# A helical minibinder for an archaeal 16S rRNA aminocarboxypropyltransferase

The surface this binder covered was made largely of loops. It offered two tryptophans, a cluster of arginines, a nonpolar patch beside a helix, and an extended stretch of exposed backbone. It belonged to an archaeal 16S rRNA aminocarboxypropyltransferase, an enzyme that modifies ribosomal RNA.

Target sequence: MAVRLYVYDERECDPKKCTGRKLVHFKLAKELNSLRAIPHGSIVLTPWAEKAVSREDAGRVKARGLVVLDLSWRNADSMPRIRRGVAERALPFLVAANPVNWGRPLRLTSAEALAAALYIMGFEEQAHQVMSKFNWGEELFRVNREPLERYREASTSAQVVEIQSDYLVDEEPPEEEASNAEAHADIVQATINPSGGERQASQSRR

Starting binder, 76 residues: MRIFYRLRRMAEEALAERPLDSFGEKYALYKRFVRDLMEYGGYSREEAEDYAEIAMHMYPRLLYLKKLREGIAAAQ

The two are predicted to dock like this:
């Protein structure tokens, strides 16, 4: 049984970045016209949640649905007020695969966010179905392959948070300098091991 | 200094000042992180925004782990 997906859009989304509306168009998600319409007991994805999404949420999300809010630090003039009775969750550390923000950490579109959450909670087939509506969609699973598999194998939010810490540490750089293929690997490496690709970040003392 | 070490310290310092309760406070912290990364870290605007997002991502999870260690999150 497929997870019910919901998108809340403040009407401020860039037409080229508005992936949630595409999912609504293809009837893979339902549009919410107000925060009061968020299903009771649902999982609501928000970057400010303390807990990360994990497999422990699978039963709740299957029963109550999954909601993405189209919000960002840059676009919000006020915080939407979410009613009690939902479970707020954040995605763990991932990099964007959409063409506008390819390779940038944490810059996922609404579709990417829904698909990543589904994948982590064990709904892999539906995650691929969501991303199949975008010609670039499989890139989400490719660029994040290792972390997504580890997050999906975890049982709890605390375990997911521990796993993501492996991608948020500095490591000793490799012996040889990176090349043009680094755009993809450098972002993953910059989150884990910011070696010879520090050209834009080299101004800090070190 | 390694970038993730710097970002974690920024998030930990913000957490120690006081817990943030409103979106306005969180947005103000994000802006502070961007400014500090540009002015003191020498990063471009785009780089600083990406790094500030990572630091802001660390903040609520550090708070969550702190609450778990102290037994507060178990009451949820």
């Amino acid at each position: 049984m497929a997870v019910r997906l919901y998108v809340y859009d403040e009407r401020e989304c860039d037409p080229k970045k508005c992936t949630g509306r595409k999912l609504v168009h293809f009837k893979l998600a339902k549009e919410l016209n107000s925060l009061r319409a968020i299903p009771h007991g649902s999982i609501v994805l928000t970057p400010w949640a303390e807990k990360a999404v994990s497999r422990e949420d699978a039963g709740r999300v299957k029963a109550r649905g999954l909601v993405v809010l189209d919000l960002s630090w840059r676009n919000a003039d006020s915080m939407p007020r979410i009613r009690r009775g939902v479970a707020e969750r954040a995605l763990p550390f991932l990099v964007a695969a959409n063409p506008v923000n390819w390779g940038r950490p944490l810059r996922l579109t609404s579709a990417e966010a829904l698909a990543a959450a589904l994948y982590i909670m064990g709904f892999e087939e539906q995650a691929h179905q969501v991303m199949s509506k975008f010609n670039w969609g499989e890139e989400l699973f490719r660029v994040n392959r290792e972390p997504l598999e580890r997050y999906r194998e975890a049982s709890t939010s605390a375990q997911v948070v521990e796993i993501q810490s492996d991608y948020l540490v500095d490591e000793e750089p490799p012996e040889e300098e990176a090349s043009n293929a680094e755009a993809h690997a450098d972002i993953v490496q910059a989150t884990i091991n910011p070696s010879g690709g520090e050209r834009q970040a080299s101004q800090s003392r070190r | 200094m390694r970038i993730f070490y710097r970002l974690r310290r920024m998030a930990e310092e913000a957490l120690a000042e006081r817990p943030l309760d409103s979106f306005g406070e969180k947005y103000a912290l994000y802006k502070r992180f961007v400014r500090d990364l540009m002015e003191y870290g020498g990063y471009s605007r785009e780089e600083a925004e990406d790094y500030a997002e990572i630091a802001m991502h660390m903040y609520p999870r550090l708070l969550y782990l702190k609450k778990l260690r102290e037994g507060i999150a178990a009451a949820q």

All structures and binding outcomes described here were computed, and none was measured.

The binder's N-terminus and helix 1 lay along target residues Leu168 to Asp170. Helix 2 rested on the target's Trp48 and Trp73, while helix 3 ran from the target's Arg104 and Arg107 to its Glu50 and Val161. A script chose the changes, applying them each time to the parent, meaning the best design so far.

## The charged patches under helix 3

The first design changed tyrosine 30 to phenylalanine, aspartate 50 to tryptophan and tyrosine 64 to glutamate, and it scored far below the parent. No reliable binding pose emerged. In the parent, Tyr30 had touched the target's Trp73, Asp50 had formed salt bridges with the target's Arg104 and Arg107, and Tyr64 had covered a patch including the target's Glu50 and Val161. Lost charge pairing, added bulk or an acid placed beside another acid could each have contributed.

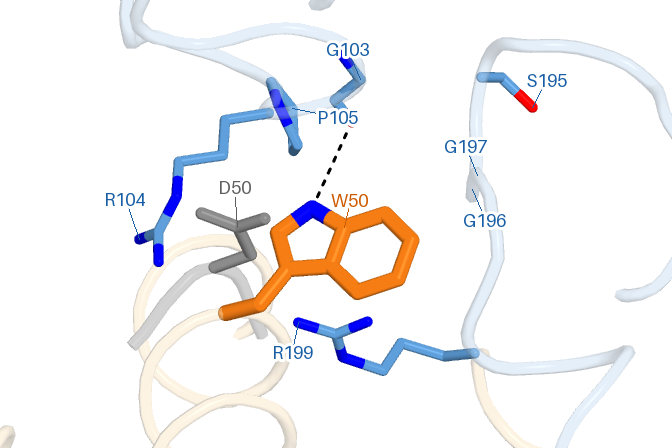
Aspartate 50 to tryptophan near target Arg104 and Pro105, with the old side chain gray, the new one orange and target residues blue. The close-ups each come from a single predicted structure, whose polar contacts are dashed; the text follows the consensus of the predictions, so the two can differ.

With glutamate 53 to isoleucine, arginine 61 to glutamate and tyrosine 64 to histidine, predicted binding was much weaker. The binder's Glu53 had paired with the target's Arg107, and its Arg61 had donated a hydrogen bond to the backbone of target Ala49. Neither replacement could do the same job, and histidine offered a smaller ring than Tyr64. The complex could not be modelled with confidence, leaving the blame unassigned.

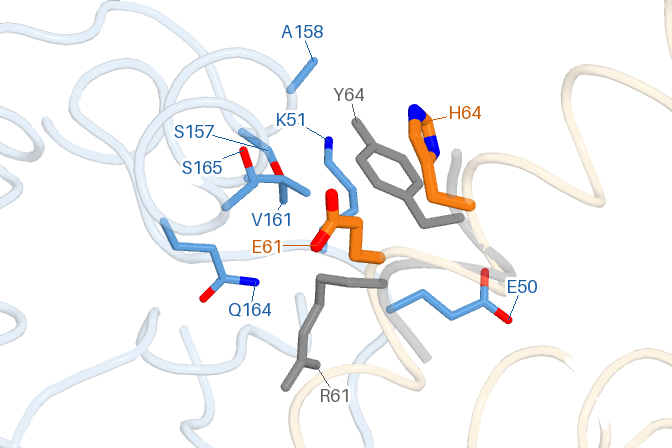
Tyrosine 64 to histidine and arginine 61 to glutamate, overlaid on the parent's pose near target Glu50, Lys51 and Val161.

## Helix 1 and the target's exposed backbone

Arginine 8 to leucine, on its own, was predicted to be very harmful. The binder's Arg8 had hydrogen bonded to the backbone of target Leu168, which a leucine side chain cannot do, and the design had no dependable pose. That bond may have helped hold helix 1 against the target.

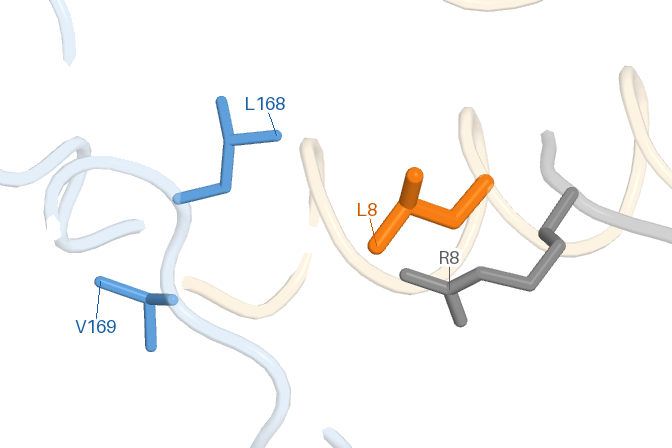
Arginine 8 to leucine beside target Leu168 and Val169.

Changing isoleucine 3 to valine gave a design that was inferior by the score. Val3 kept the backbone hydrogen bond to target Asp170, but the binder's Phe4 stopped packing against Asp170 and its Tyr30 lost touch with target Trp73. Removing a single carbon apparently loosened the fit elsewhere.

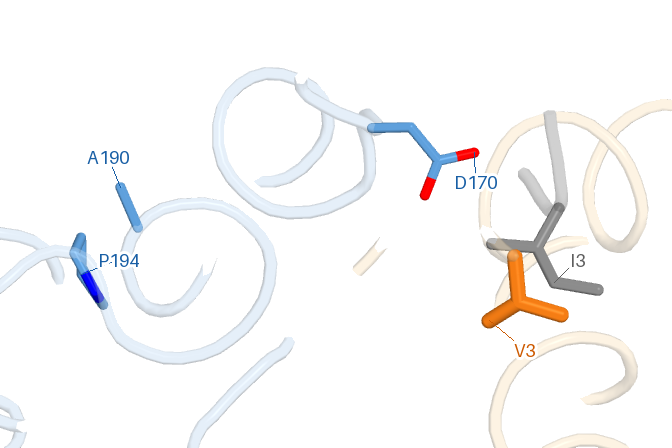
Isoleucine 3 to valine near target Asp170, Ala190 and Pro194.

The next design combined phenylalanine 4 to asparagine, glutamate 53 to alanine and lysine 67 to phenylalanine. It was predicted to bind far worse. The binder's Phe4 had lain across target Leu168, Val169 and Asp170, a surface that a small amide would cover poorly. The salt bridges from binder Glu53 to target Arg107 and from binder Lys67 to target Glu50 were also given up, and no convincing pose remained.

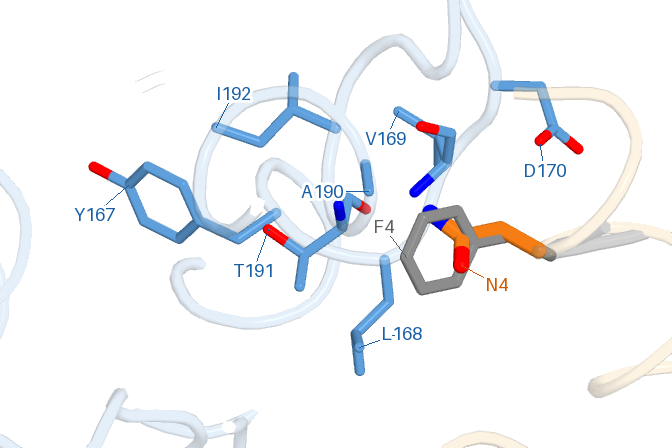
Phenylalanine 4 to asparagine, overlaid on the parent's pose beside target Leu168, Val169 and Asp170.

Phenylalanine 4 to alanine, arginine 8 to leucine and glutamate 53 to arginine together scored far below the parent. The binder's placement was again uncertain. Leu8 had already been damaging alone, so little could be learned about the others, although Ala4 removed a packing ring and Arg53 put a positive charge where the target's Arg107 had met a negative one.

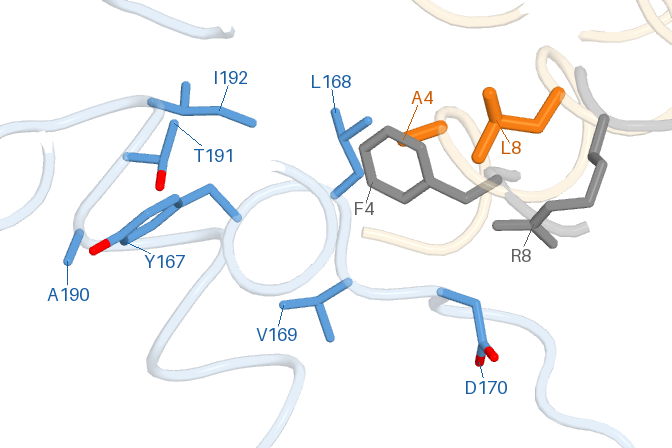
Phenylalanine 4 to alanine and arginine 8 to leucine, near target Tyr167 through Asp170.

## The Ala49 and Asp170 loops of the target

Predicted binding was weaker when arginine 61 was changed to leucine. Arg61 had combined a hydrogen bond to the backbone of target Ala49 with packing on target Val161, whereas Leu61 settled against the target's Lys51, Ala52 and Ala90. The whole binder shifted. Its Asp50 gained a salt bridge to target Arg74, but Ile3 lost its backbone bond to target Asp170 and Phe4 lost some packing. The arginine's polar tip may have helped fix the binder's position.

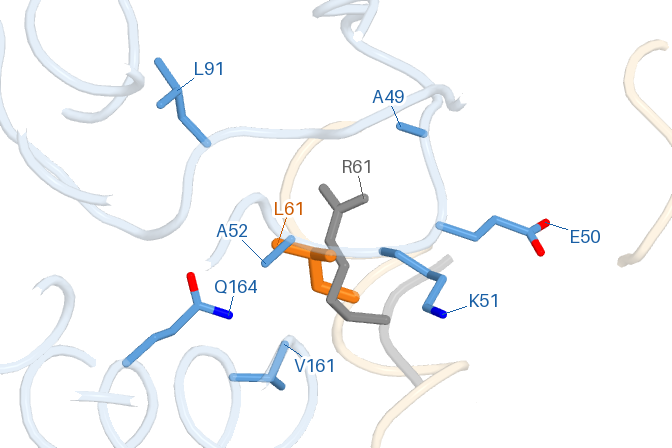
Arginine 61 to leucine among target Ala49, Lys51, Ala52 and Val161.

A design carrying arginine 2 to aspartate, phenylalanine 4 to glutamine and glutamate 53 to tyrosine was far inferior by the score. It could not be placed reliably on the target. Binder Arg2 had rested against target Asp170, where another aspartate might be repelled. The design also gave up the Phe4 ring and the charge of Glu53, so no single cause stood out.

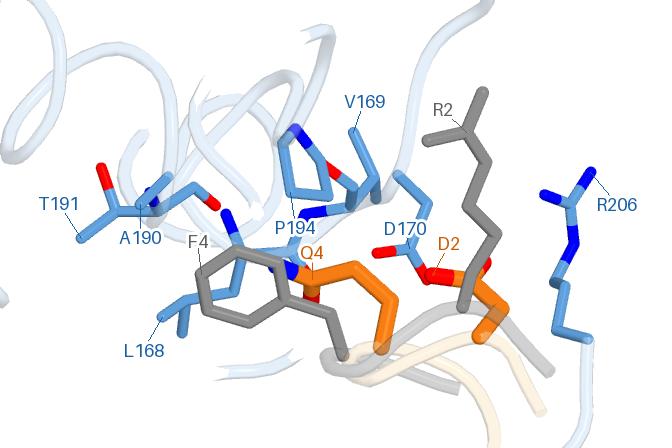
Phenylalanine 4 to glutamine and arginine 2 to aspartate, overlaid on the parent's pose near target Leu168, Val169 and Asp170.

## Around the edges of the interface

Isoleucine 72 to glutamate was predicted to be helpful, and this design became the parent. Neither residue, near the end of helix 3, made steady contact with the target. Elsewhere, binder Asp50 gained a salt bridge to target Arg74, though binder Lys26 left target Trp48 and binder Asp21 came close to the like-charged target Glu50. These mixed shifts did not clearly explain the gain; glutamate may simply have suited a position facing solvent.

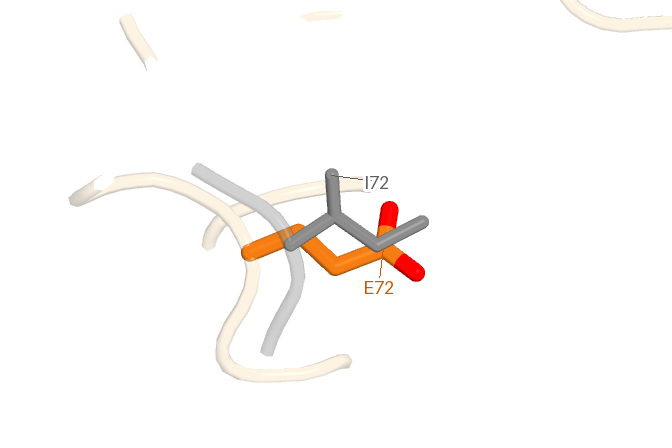
Isoleucine 72 to glutamate, with no target residue close enough to draw.

Serine 22 to aspartate scored below the new parent. This position, in the loop before helix 2, had no lasting target contact in either form. Binder Lys26 regained its packing on target Trp48, which did not account for the decline.

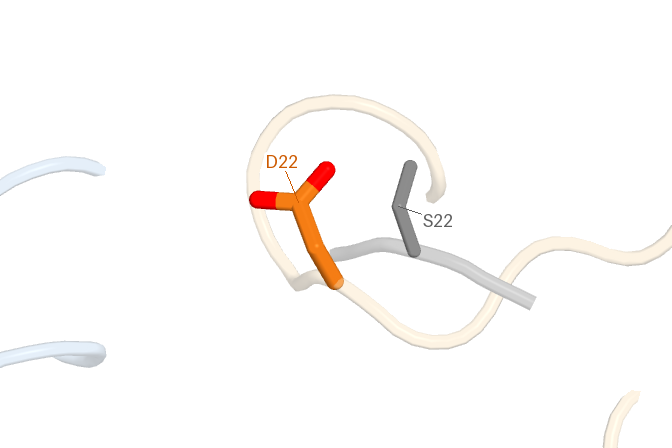
Serine 22 to aspartate, with no target residue within drawing distance.

For isoleucine 3 to tyrosine, predicted binding was far weaker. Ile3 had bonded to target Asp170 through its backbone, which tyrosine could in principle also do, yet no trustworthy pose was found. Since both the smaller valine and the larger tyrosine lost ground, this side chain's shape probably mattered for presenting the backbone.

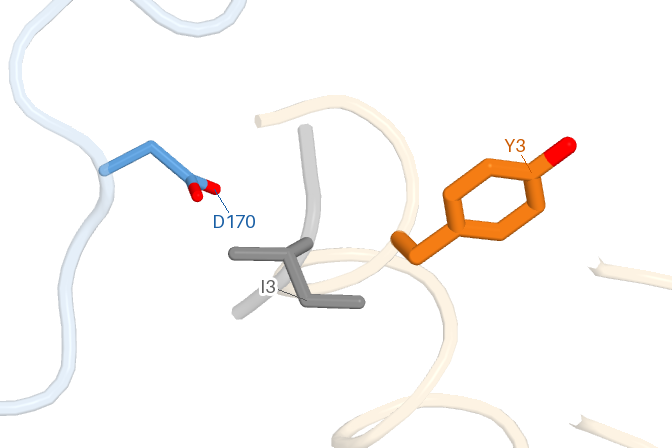
Isoleucine 3 to tyrosine, overlaid on the parent's pose beside target Asp170.

Changing glycine 24 to glutamate produced a design superior by the score, and it was carried forward. Neither residue touched the target consistently, and the contacts offered no explanation. Glycine is a poor helix former, so glutamate may have steadied helix 2.

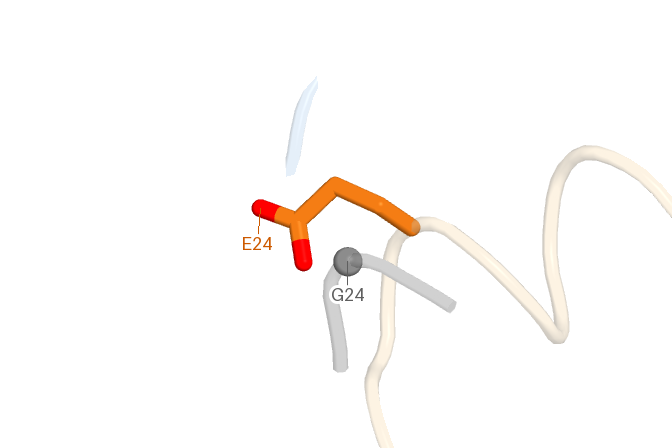
Glycine 24 to glutamate, shown without target residues because none was near enough.

Serine 22 to aspartate, now in the parent carrying Glu24, was predicted to be harmless and was not kept. The position still made no steady contact with the target. Its earlier cost therefore seemed to depend on the surrounding sequence, or to reflect variation in the predictions.

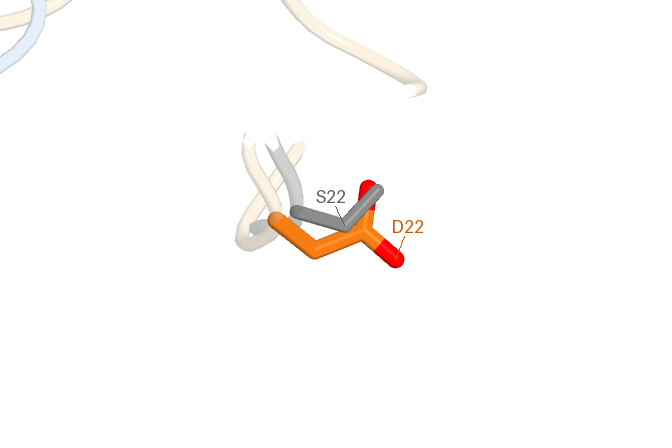
Serine 22 to aspartate in the Glu24 parent, with no target residue close enough to draw.

## The faces of helices 2 and 3

Methionine 1 to tyrosine, methionine 56 to leucine and arginine 61 to phenylalanine were together predicted to be very harmful. Tyr1 only grazed the target around Asp170, and Leu56 packed on target Trp73 as methionine had. Phe61 nestled against target residues including Ala52, Ala90 and Val161, but could not replace the arginine's hydrogen bonds to the backbone of target Pro47 and Ala49. Binder Arg2 also lost contact with target Asp170. The result echoed Leu61, though the other changes may have shared the responsibility.

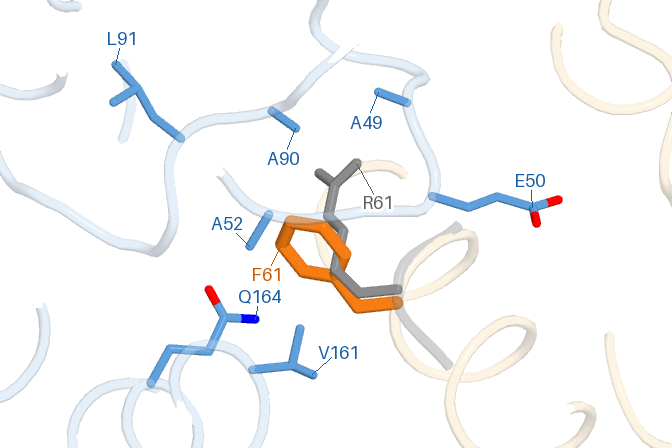
Arginine 61 to phenylalanine among target Ala49, Ala52, Ala90 and Val161.

The design with glutamate 49 to methionine, aspartate 50 to arginine and isoleucine 54 to alanine was predicted to bind much worse. In the parent, binder Glu49 and Asp50 had both paired with target Arg74, Asp50 also with target Arg107, and binder Ile54 had packed on target Pro105. Removing both acids and adding a positive charge plausibly made this patch repulsive, while alanine offered less packing. No well-defined pose survived.

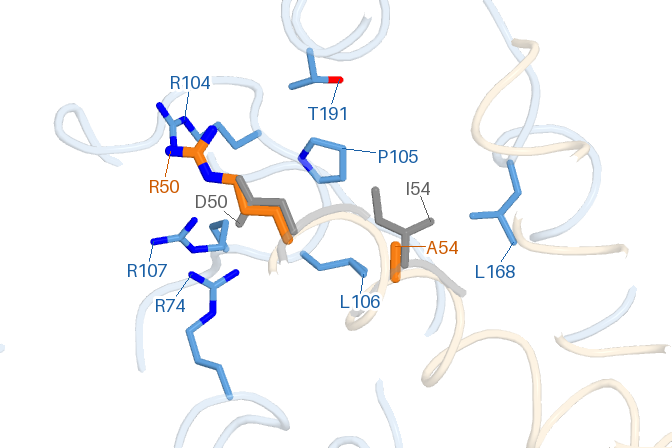
Aspartate 50 to arginine and isoleucine 54 to alanine, overlaid on the parent's pose near target Arg74, Pro105 and Arg107.

Tyrosine 51 to lysine scored far below the parent. Tyr51 had made no steady target contact, and Lys51 merely brushed target Val188, but the binder moved. Helix 2 gained contacts with target Pro47 and Trp48, while binder Arg2, Ile3 and Phe4 lost contacts with target Asp170 and Leu168. The tyrosine may have supported the binder's own fold.

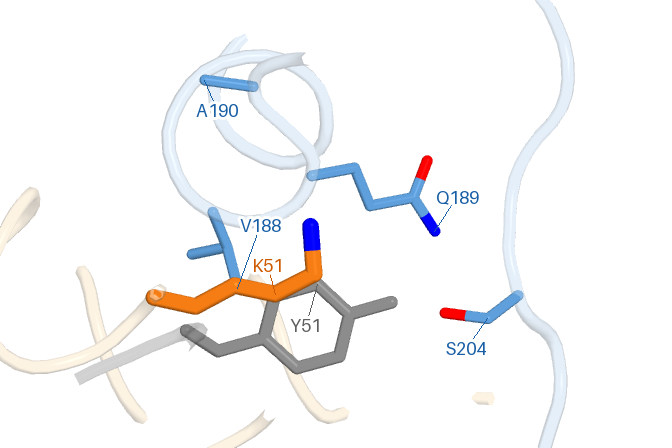
Tyrosine 51 to lysine near target Val188 and Ala190, with the parent overlaid on the new pose.

Phenylalanine 23 to asparagine, proline 60 to leucine and glycine 71 to alanine were jointly predicted to bind better, and all were kept. Asn23 stayed on target Trp48 and exchanged target Ala76 for Met79. Leu60 packed on target Trp48 and Glu50 as proline had, and Ala71 made no steady contact. Binder Lys26 gained a hydrogen bond to the backbone of target Trp48 and binder Tyr27 reached target Ser78 and Met79, while binder His57 lost target Phe93. Replacing proline and glycine may have stabilized helix 3, but no change was tested separately.

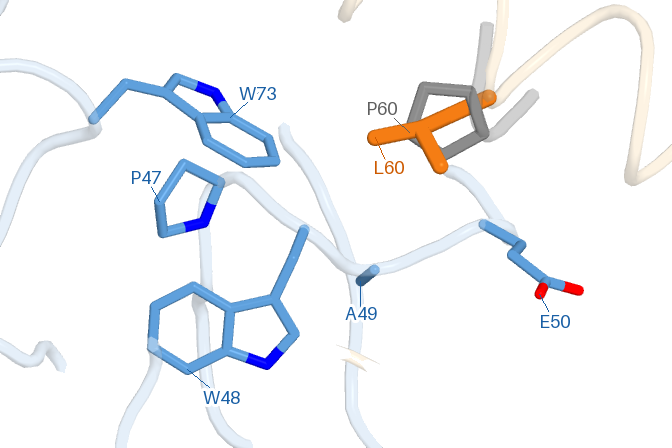
Proline 60 to leucine near target Trp48, Glu50 and Trp73, with the parent overlaid on the new pose.

Aspartate 50 to alanine scored about level with the parent, which was retained. Asp50 had formed salt bridges with target Arg74, Arg104 and Arg107, while alanine made only glancing contact with Arg107. Binder Glu46 now paired with target Arg104, and binder Glu53 with target Arg107, suggesting that neighboring acids could compensate.

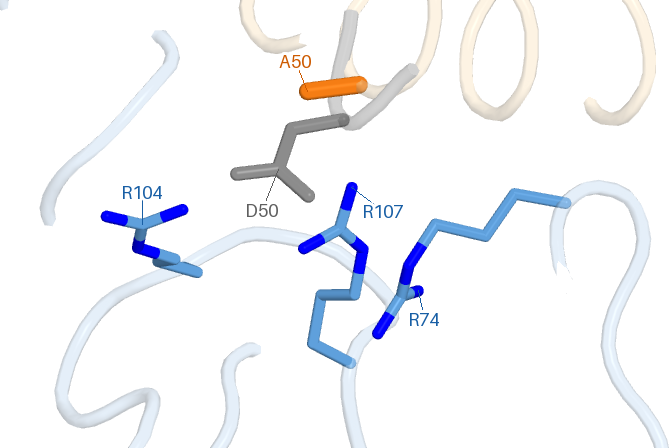
Aspartate 50 to alanine facing target Arg74, Arg104 and Arg107.

## What this target wants from a binder

The best design carried Asn23, Glu24, Leu60, Ala71 and Glu72. It scored far above the starting binder, and its interface was predicted with confidence.

Final sequence: MRIFYRLRRMAEEALAERPLDSNEEKYALYKRFVRDLMEYGGYSREEAEDYAEIAMHMYLRLLYLKKLREAEAAAQ

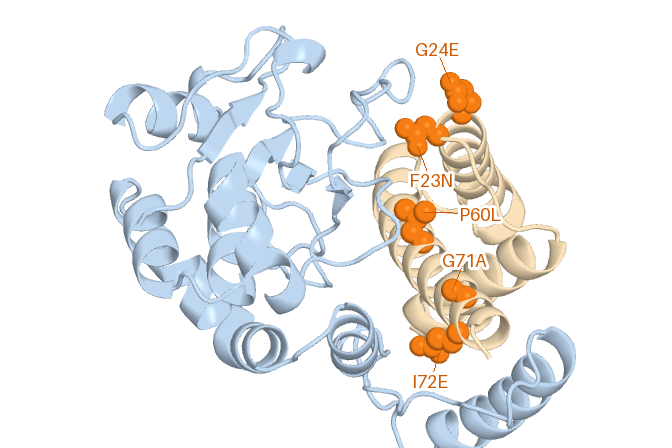
The final complex, with the target pale blue, the binder pale orange and side chains that differ from the start as orange spheres.

The predictions favored binder residues 3 to 5 hydrogen bonding through their backbone to target Asp170, with isoleucine at 3 and the Phe4 ring over target Leu168 and Val169. They favored arginine over leucine at binder positions 8 and 61, probably for its ability to reach target backbone, although the Arg8 bond was not seen in the final model.

Facing target Arg74, Arg104 and Arg107, the favored surface was acidic, drawing on binder positions 49, 50 and 53, with Asp50 itself dispensable. Binder Asn23, Lys26, Tyr30, Met56 and Leu60 covered the target's Trp48 and Trp73. Further along, binder Ile54, His57 and Tyr64 supplied packing and Lys67 paired with target Glu50, though none of these was tested alone.

The predictions argued against resizing binder Ile3, replacing Arg8 or Arg61 with nonpolar residues, or putting lysine in place of Tyr51. Designs that removed Phe4 or aimed an arginine at the target's arginines also fared poorly, always alongside other changes. What the predictions rewarded was keeping these contacts while choosing helix-friendly residues, often at positions that never steadily touched the target.